Reshaping a nanobody surface against a bacterial ribosome silencing factor

The target is a ribosome silencing factor from bacteria, a protein known for binding the large ribosomal subunit and keeping it from joining the small one. The binder is a nanobody, a single antibody domain that reaches its target mainly through three loops, CDR1, CDR2 and CDR3. Residues are numbered sequentially along each chain as shown, not by an antibody scheme.

Target sequence: MTDLSLQPYIDSIVSLLDEKKVEDIRTYFVAETSWMTDYVIVSTIKNSVHAKSVLVQLEQFFHKMDKSDVVYSHPRVTGDPNSGWIILDANSVVVHCLDDDSRNFYNIDALFEKQGNVHYF

Starting nanobody: QVQLQESGGGLVQAGGSLRLSCAASGTLDRVRAMGWYRQAPGKEREFVAAITNLGRIKYADSVKGRFTISRDNAKNTVYLQMNSLKPEDTAVYYCAVDTYLALTENDASYWGQGTQVTVSS

Backbone model:
């Protein structure tokens, strides 16, 4: 792998998600097959209240990071807590938070397993 | 669900310039990257350039320093400024869009119809 300097960031995000009781957290290293990002984190949220809490915590986490062209301190957020699927795009790290129904419907883990190395947590 | 409208192709002398445009419409909330591929007669389609909604850019080695990709997120439009054109740049240029869900059965990359660029000696 060409650049593993992001692993401490990934570990911190996974720890945050685990503390917030987010489930089935999977990390995919995709830099060798995708030019668009280096890491994708996929996780399962329980409901809209849980999603809102997780979104706030993730935004606060990124906002505290040193400003960087690699991991943005103000990620682009797509979706909303009521939609069952939120994406936080911090450039070299993309975090997906989906409810169980959406995660199964889109089969999103299969996509990233094909594209990159799998980091089990 | 995504429609792409390309413009700006044509005939130009070697050393000249062209600017391609591609406007995206439809369901755009999950669009992450827009870019360009090209296909010369008898050759495989090849990557030219792409840009994410956060400004991460990649160029093919063959066009670095001569082509510039840019994006107007408000207009959902990507531009390819092609300078110092060579006869080898002659091809059909295709606009392409990738979503966060590219490669799933339910959502895939989208392609424009293509616009011809012809560079004469």
């Amino acid at each position: 792998m060409t650049d593993l300097s992001l692993q401490p960031y990934i570990d911190s995000i996974v720890s945050l998600l685990d503390e917030k009781k987010v489930e089935d957290i999977r990390t995919y290293f995709v830099a060798e097959t995708s030019w668009m990002t280096d890491y994708v984190i996929v996780s399962t949220i329980k409901n809209s209240v849980h999603a809102k809490s997780v979104l706030v915590q993730l935004e606060q986490f990124f906002h505290k990071m040193d400003k960087s062209d690699v991991v943005y301190s103000h990620p682009r957020v797509t979706g909303d807590p009521n939609s069952g699927w939120i994406i936080l795009d911090a450039n070299s790290v993309v975090v997906h938070c989906l409810d169980d129904d959406s995660r199964n419907f889109y089969n999103i883990d299969a996509l990233f397993e094909k594209q990159g190395n799998v980091h089990y947590f | 669900q995504v429609q792409l409208q390309e413009s700006g192709g044509g005939l130009v002398q070697a050393g000249g310039s062209l600017r391609l445009s591609c406007a995206a419409s439809g369901t755009l909330d999950r669009v992450r990257a827009m870019g360009w591929y090209r296909q010369a007669p008898g050759k495989e389609r090849e990557f030219v350039a792409a840009i994410t909604n956060l400004g991460r850019i990649k160029y093919a080695d063959s066009v670095k320093g001569r082509f510039t990709i840019s994006r107007d997120n408000a207009k959902n439009t990507v531009y390819l400024q092609m300078n110092s054109l060579k006869p080898e740049d002659t091809a059909v240029y295709y606009c392409a869009v990738d979503t966060y869900l590219a490669l799933t059965e339910n959502d895939a990359s989208y392609w424009g119809q293509g616009t011809q660029v012809t560079v004469s000696s």

Every structure here is predicted, and whether a change helps or hurts binding is likewise a computed judgment, drawn from how a structure prediction model rates the interface; nothing was measured.

In its modelled pose, the starting nanobody covers a surface of mixed character. One part is a target loop carrying Trp35 and Met36, with Asp38 close behind. Another is a set of strands presenting Arg76, Trp85, Ile87, Asp89 and Val94. A third is a pair of helices offering Ile108, Leu111 and Gln115. The nanobody's CDR2 lies largely over the Trp35 loop, where binder residues Ala50, Thr52 and Lys58 all touch Trp35 and binder Arg56 forms a salt bridge with target Asp38. CDR1 brings two arginines, Arg30 against target Trp85 and Arg32 near target Met36 and Asp89. CDR3 supplies Tyr100 to the strands and Leu101 and Leu103 to the helices. Each trial below makes one substitution in the running best, which at the outset is this starting design.

Trial 1 is Thr52→Leu, in CDR2. Thr52 is a small, partly polar residue resting against target Trp35 and Met36, and leucine is larger and fully greasy. The substitution is predicted to diminish binding by a large margin, so the running best stays as it was. The model gives no trustworthy placement for the variant, which means its new contacts cannot be read. One possible reason is that the extra bulk does not fit at this spot.

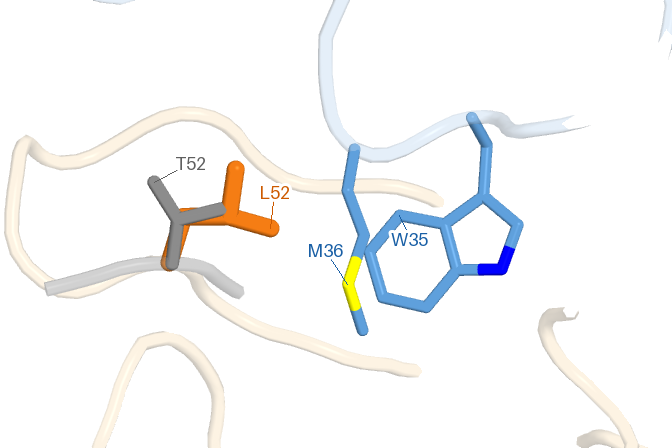
Thr52→Leu beside target Trp35 and Met36, with the old side chain in gray, the new one in orange and the target's residues in blue. These views use one predicted model apiece and draw its polar contacts as dashes; the description keeps to bonds found in a majority of the models.

Trial 2 is Lys58→Gly, also in CDR2. The long side chain of Lys58 lies against target Trp35, and glycine has no side chain at all. The predicted effect is neutral, and the running best is kept. Gly58 makes no lasting contact with the target, so the lysine's touch on Trp35 probably contributes little to the predicted binding.

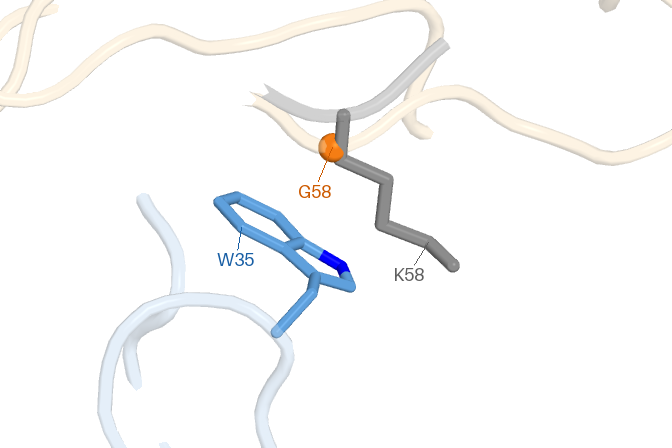
Lys58→Gly in CDR2, shown with target Trp35.

Trial 3 moves to CDR3 with Tyr100→His. Tyr100 lies against target Ile87, Asp89 and Val94 and also hydrogen-bonds to Asp89. Histidine keeps an aromatic ring and some polarity in a smaller side chain. This is computed to be plainly unfavorable, and the running best does not change. The predicted pose shifts: His100 now sits against target Ile108 and Leu111, and binder Leu103 gains a backbone-to-backbone hydrogen bond with Trp35. Meanwhile binder Arg32 loses its packing on Met36 and its hydrogen bonds to the backbone of Met36 and Asn91. The smaller ring may not hold the tyrosine's place on the strands.

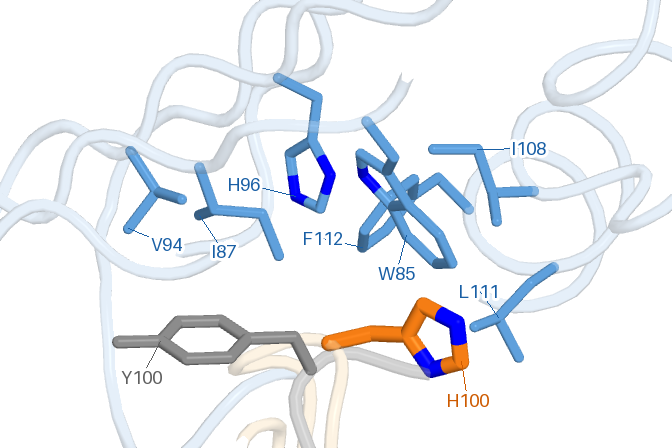
Tyr100→His in CDR3, with target Trp85, Ile87, Val94, His96, Ile108, Leu111 and Phe112.

Trial 4 is Tyr100→Val, replacing the same tyrosine, with its strand contacts and its bond to Asp89, by a compact greasy residue. The substitution is predicted to be strongly deleterious, and the running best stands. No reliable pose emerges, so the variant's contacts are unknown. Valine lacks both the ring and the polar group, and the loss of either could matter.

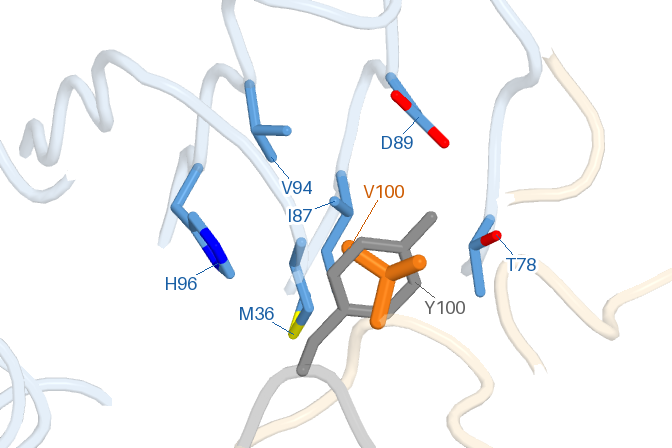
Tyr100→Val, with target Met36, Thr78, Ile87, Asp89, Val94 and His96.

Trial 5 is Tyr100→Ser. Serine keeps a hydroxyl group but gives up the ring that covers target Ile87 and Val94. The predicted effect is negative, clearly though not drastically, and the running best is retained. The modelled placement is again too uncertain to interpret. A small polar group on its own probably cannot make up for the lost aromatic surface.

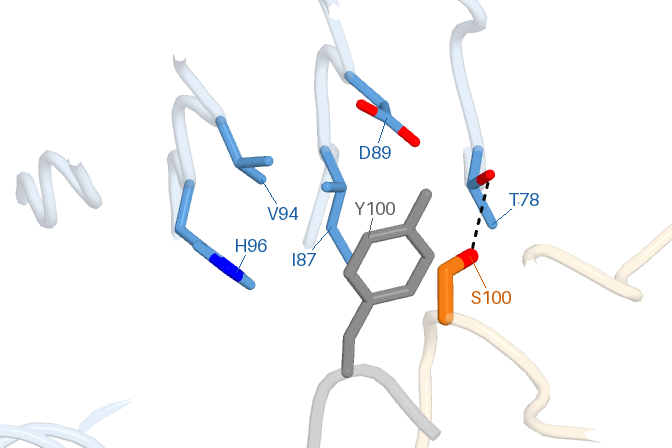
Tyr100→Ser, with target Thr78, Ile87, Asp89, Val94 and His96.

Trial 6 is Ala102→Trp, further along CDR3. Ala102 has only a faint contact with target Gln115, and tryptophan is the largest side chain available. The model calls this substitution neutral, and the running best is unchanged. Trp102 finds no stable partner on the target. Elsewhere, binder Asp98 comes to rest on Trp35, while binder Arg56 loses its hydrogen bond to the Trp35 backbone. Added aromatic surface seems to bring little when it has nothing steady to cover.

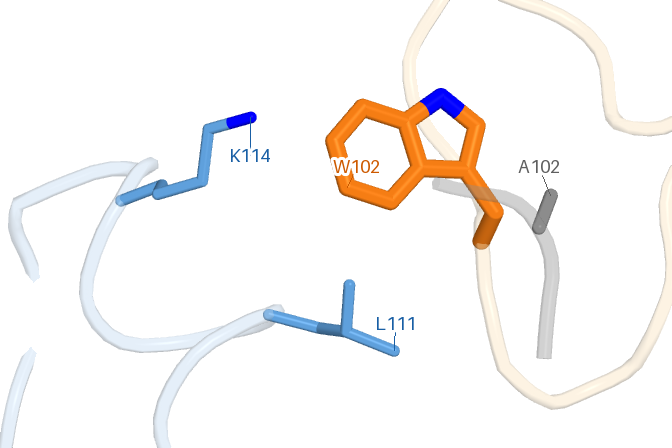
Ala102→Trp in CDR3, with target Leu111 and Lys114.

Trial 7 is Ile51→Pro, in CDR2. Ile51 makes only slight contact with target Trp35, and proline is a rigid residue that limits how the chain can bend. The substitution is predicted to be harmful, to a plain degree, and is not carried forward. Pro51 has no lasting contact of its own, and binder Arg56 loses both its packing on Met36 and its hydrogen bond to the Trp35 backbone. The proline may disturb the loop that positions its neighbors.

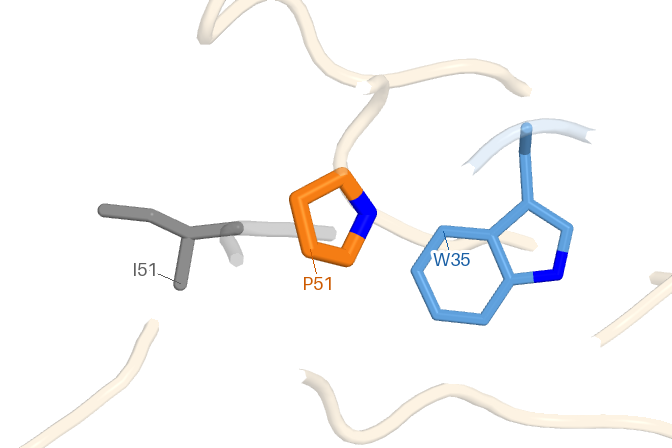
Ile51→Pro in CDR2, shown with target Trp35.

Trial 8 is Asp29→Asn, in CDR1. Asp29 just reaches target Thr78, and asparagine is nearly the same size but uncharged. The substitution is predicted to be harmless, with no real gain or loss, and the running best remains. Asn29 keeps the same marginal contact with Thr78, which suggests that the negative charge here matters little to the prediction.

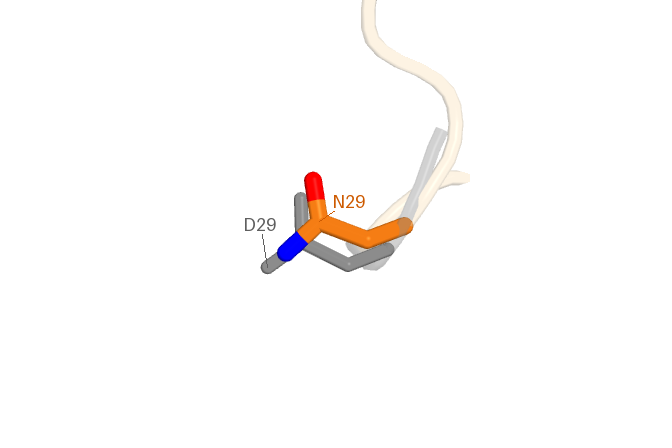
Asp29→Asn in CDR1, where no target residue is close enough to be drawn.

Trial 9 is Leu54→Val, at the CDR2 position that touches target Tyr72, Arg76, Asp89 and Asn91. Residue 54 also makes a hydrogen bond to Tyr72 through its backbone. Valine is slightly smaller and just as greasy. Binding is computed to be essentially unchanged, so the running best holds. Val54 preserves every one of those contacts, and binder Leu103 gains a backbone hydrogen bond to Gln115. The two side chains are probably similar enough to do the same job.

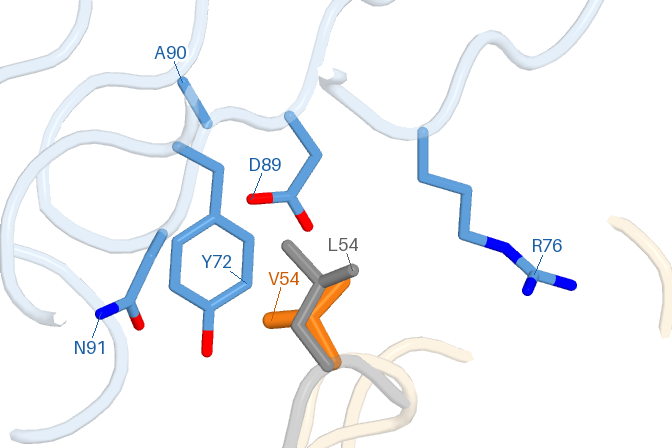
Leu54→Val in CDR2, with target Tyr72, Arg76, Asp89, Ala90 and Asn91.

Trial 10 returns to the tyrosine that bonds to target Asp89, with Tyr100→Lys. Lysine is long, flexible and positively charged, so it could in principle attract Asp89. The substitution is computed to be highly unfavorable, and the running best is kept. The model does not settle on a dependable pose, so whether Lys100 meets Asp89 cannot be said. Charge seems a poor substitute for an aromatic ring beside Ile87 and Val94.

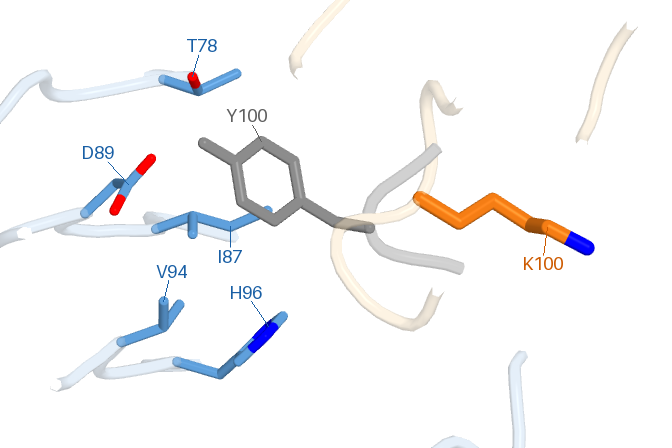
Tyr100→Lys, with target Thr78, Ile87, Asp89, Val94 and His96.

Trial 11 is Arg32→Tyr, in CDR1. Arg32 forms a salt bridge with target Asp89, packs on Met36, and hydrogen-bonds to the backbone of Met36 and Asn91. Tyrosine is bulky and aromatic and carries no charge. The predicted effect is negative, at a plain level, and the running best stays in place. The variant's pose is unclear, so its contacts cannot be compared. A bulky ring may simply be a poor fit at this position.

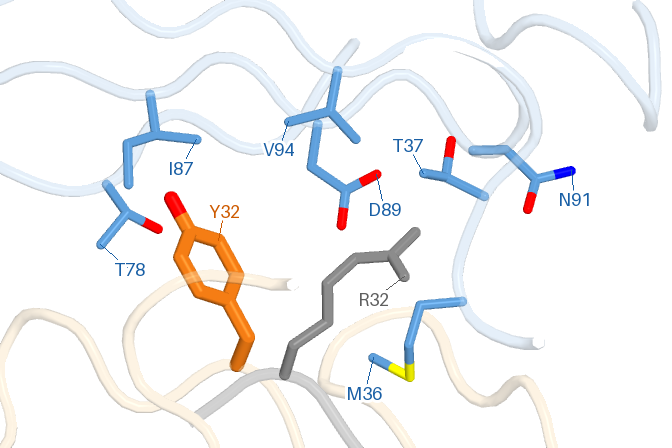
Arg32→Tyr in CDR1, with target Met36, Thr37, Thr78, Ile87, Asp89, Asn91 and Val94.

Trial 12 is Tyr100→Leu. Leucine could still offer greasy surface to target Ile87 and Val94, but it cannot hydrogen-bond to Asp89 through its side chain. The substitution is predicted to diminish binding severely, and the running best does not move. No contacts can be assigned with confidence. Greasy character alone appears not to be enough here.

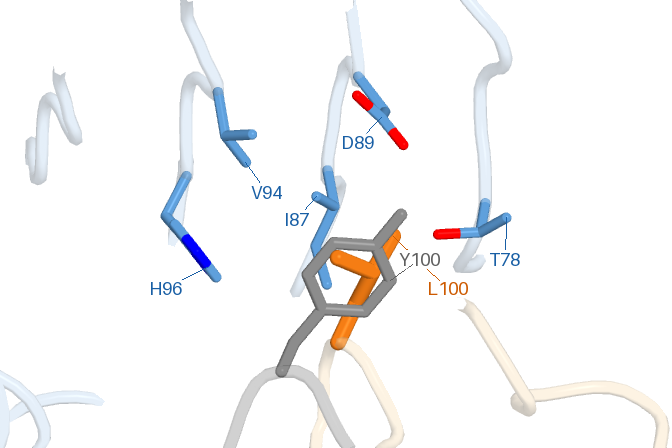
Tyr100→Leu, with target Thr78, Ile87, Asp89, Val94 and His96.

Trial 13 is Tyr100→Asn, which swaps the ring for a short polar side chain that could still hydrogen-bond. It is predicted to be deleterious, and by a wide margin, so the running best is retained. The pose is not reliable enough to show what Asn100 touches. Polarity without the tyrosine's broad surface is the likely shortfall.

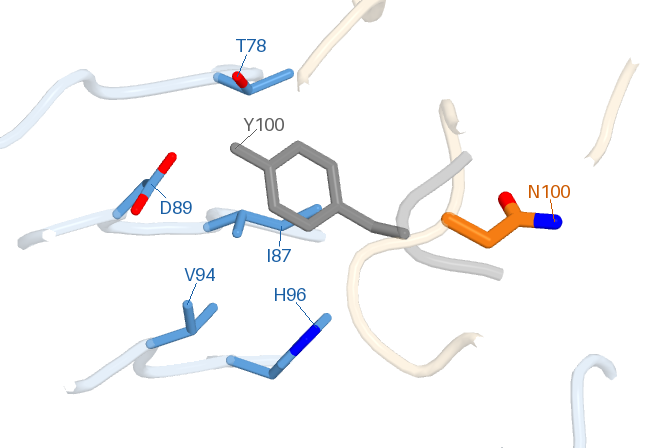
Tyr100→Asn, with target Thr78, Ile87, Asp89, Val94 and His96.

Trial 14 is Tyr100→Gln, which offers the same kind of polar group on a longer side chain, in place of the ring lying against Ile87, Asp89 and Val94. The computed effect is strongly negative, and the running best carries on unaltered. Here too the model leaves the arrangement unresolved. The added length probably does not replace what an aromatic ring provides.

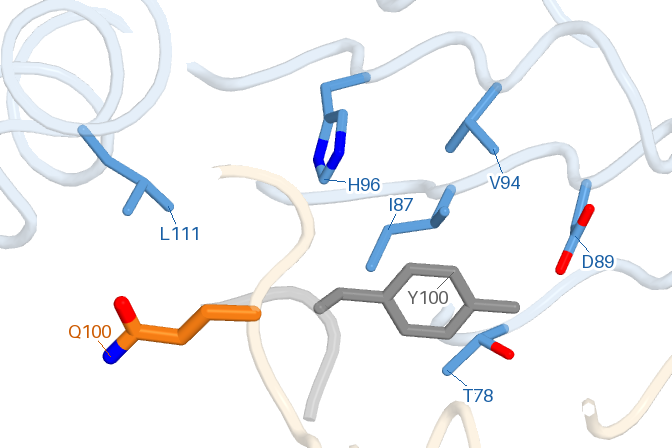
Tyr100→Gln, with the variant laid onto the earlier design's pose, alongside target Thr78, Ile87, Asp89, Val94, His96 and Leu111.

Trial 15 is Arg30→Phe, in CDR1. Arg30 lies against target Trp85, and phenylalanine exchanges its long charged chain for a greasy aromatic ring. The substitution is predicted to boost binding, by a plain step, and the design carrying Phe30 becomes the running best. Phe30 still covers Trp85 and now also touches Thr78 and Ile87. A greasy ring probably suits this largely nonpolar patch better than a charged side chain does.

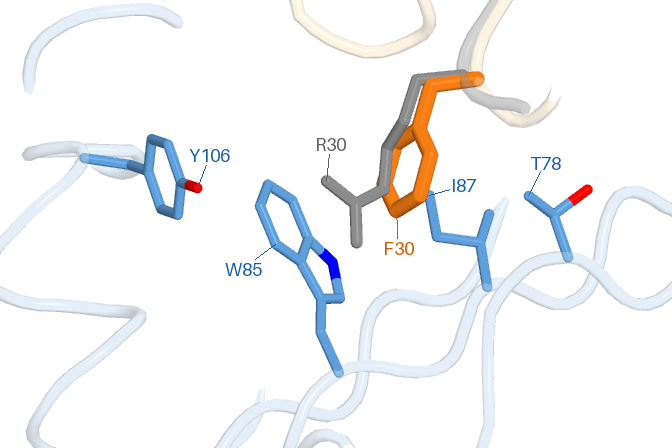
Arg30→Phe in CDR1, with target Thr78, Trp85, Ile87 and Tyr106.

Trial 16 is Arg32→Asn, made in the design that carries Phe30. Arg32 still holds its salt bridge with target Asp89, its packing on Met36 and its hydrogen bonds to the backbone of Met36 and Asn91. Asparagine is shorter and uncharged. The predicted effect is positive, again a plain step, and Asn32 joins Phe30 in the running best. The contacts do not explain this gain: Asn32 only grazes Met36 and Asp89, and binder Asp98 loses its contact with Met36.

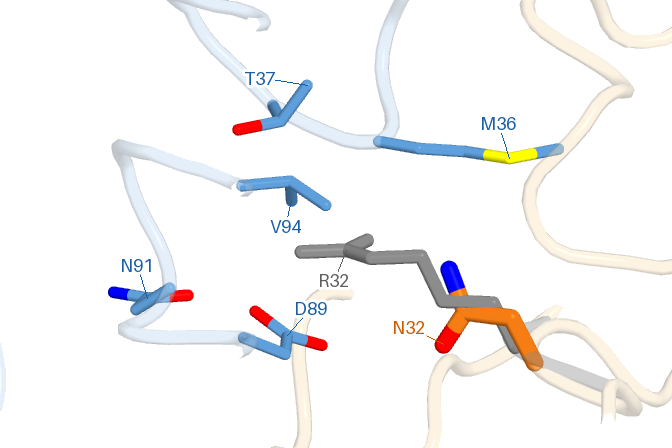
Arg32→Asn in CDR1, with target Met36, Thr37, Asp89, Asn91 and Val94.

Trial 17 is Asp98→Trp, in CDR3, made with Phe30 and Asn32 present. In this running best Asp98 has no lasting contact with the target, and tryptophan brings a large aromatic surface in place of a small charged one. The substitution is computed to be highly favorable, and it is carried forward. Trp98 packs on target Met36, as Asn32 now does too. Asp29 gains a backbone hydrogen bond to Thr78 and Arg56 gains a hydrogen bond to Asn91, while Ala33 gives up its contact with Met36. Broad greasy contact with Met36 is a likely contributor.

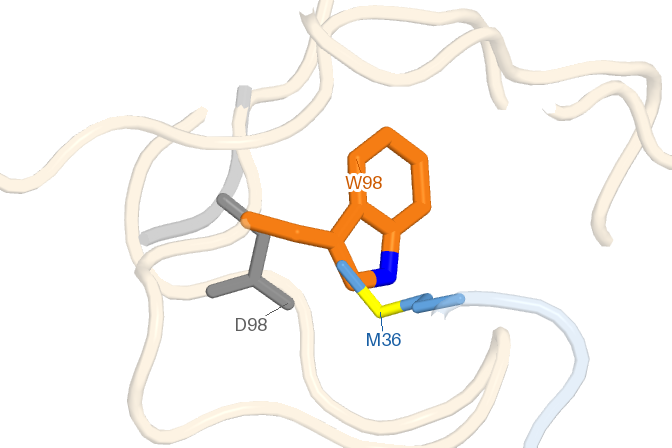
Asp98→Trp in CDR3, shown with target Met36.

The overall best is the design from trial 17, which differs from the starting nanobody by Arg30→Phe, Arg32→Asn and Asp98→Trp. It is predicted to bind far better than the start, and its modelled interface is a confident one.

Final nanobody: QVQLQESGGGLVQAGGSLRLSCAASGTLDFVNAMGWYRQAPGKEREFVAAITNLGRIKYADSVKGRFTISRDNAKNTVYLQMNSLKPEDTAVYYCAVWTYLALTENDASYWGQGTQVTVSS

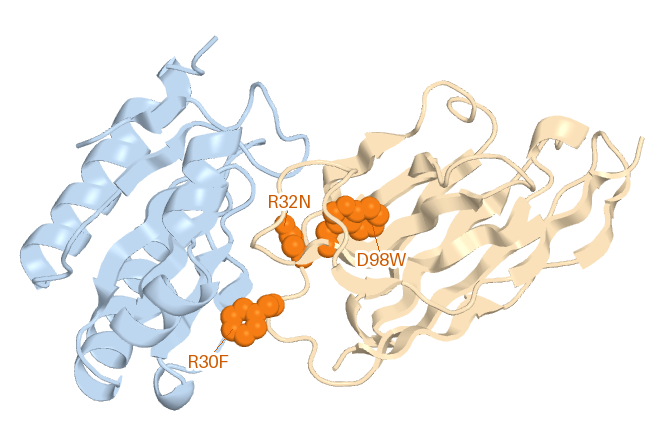
The whole final complex, with the target in pale blue, the binder in pale orange, and the side chains that differ from the start as orange spheres.

What do the predictions favor in a binder for this target? The clearest lesson is at binder position 100, which faces target Ile87, Asp89 and Val94. Seven replacements for tyrosine were tried, covering greasy, small, polar and charged side chains as well as histidine, and all were predicted to be worse. The position appears to need a large aromatic ring that also carries a polar group. Phenylalanine and tryptophan were not tried there, so the two needs are not fully separated.

Position 30 favors a greasy aromatic side chain over arginine, against target Trp85 and Ile87. Position 98 favors tryptophan over aspartate, against Met36, though this was tested only with Phe30 and Asn32 already in place. Position 32 is less certain. Asparagine was favored and tyrosine was not, but they were tested in different backgrounds, so a small polar residue is a reasonable choice rather than a firm rule. The salt bridge that arginine made there is evidently not essential to the prediction.

In CDR2, position 52 seems to want a small residue such as threonine against Trp35 and Met36, and leucine is best avoided. Position 54 accepts leucine or valine. Proline at position 51 is also best avoided. Arg56, with its salt bridge to target Asp38, and Leu101 and Leu103, which meet the target's helices, were never varied. Their contacts in the final model are a reason to keep them, not proof that they are needed.

Other positions look tolerant: Asp29→Asn, Lys58→Gly and Ala102→Trp were all predicted to be neutral in the starting design. The broader pattern is that aromatic surface is favored where it settles on a greasy part of the target, as at positions 30 and 98, and not simply wherever it can be added.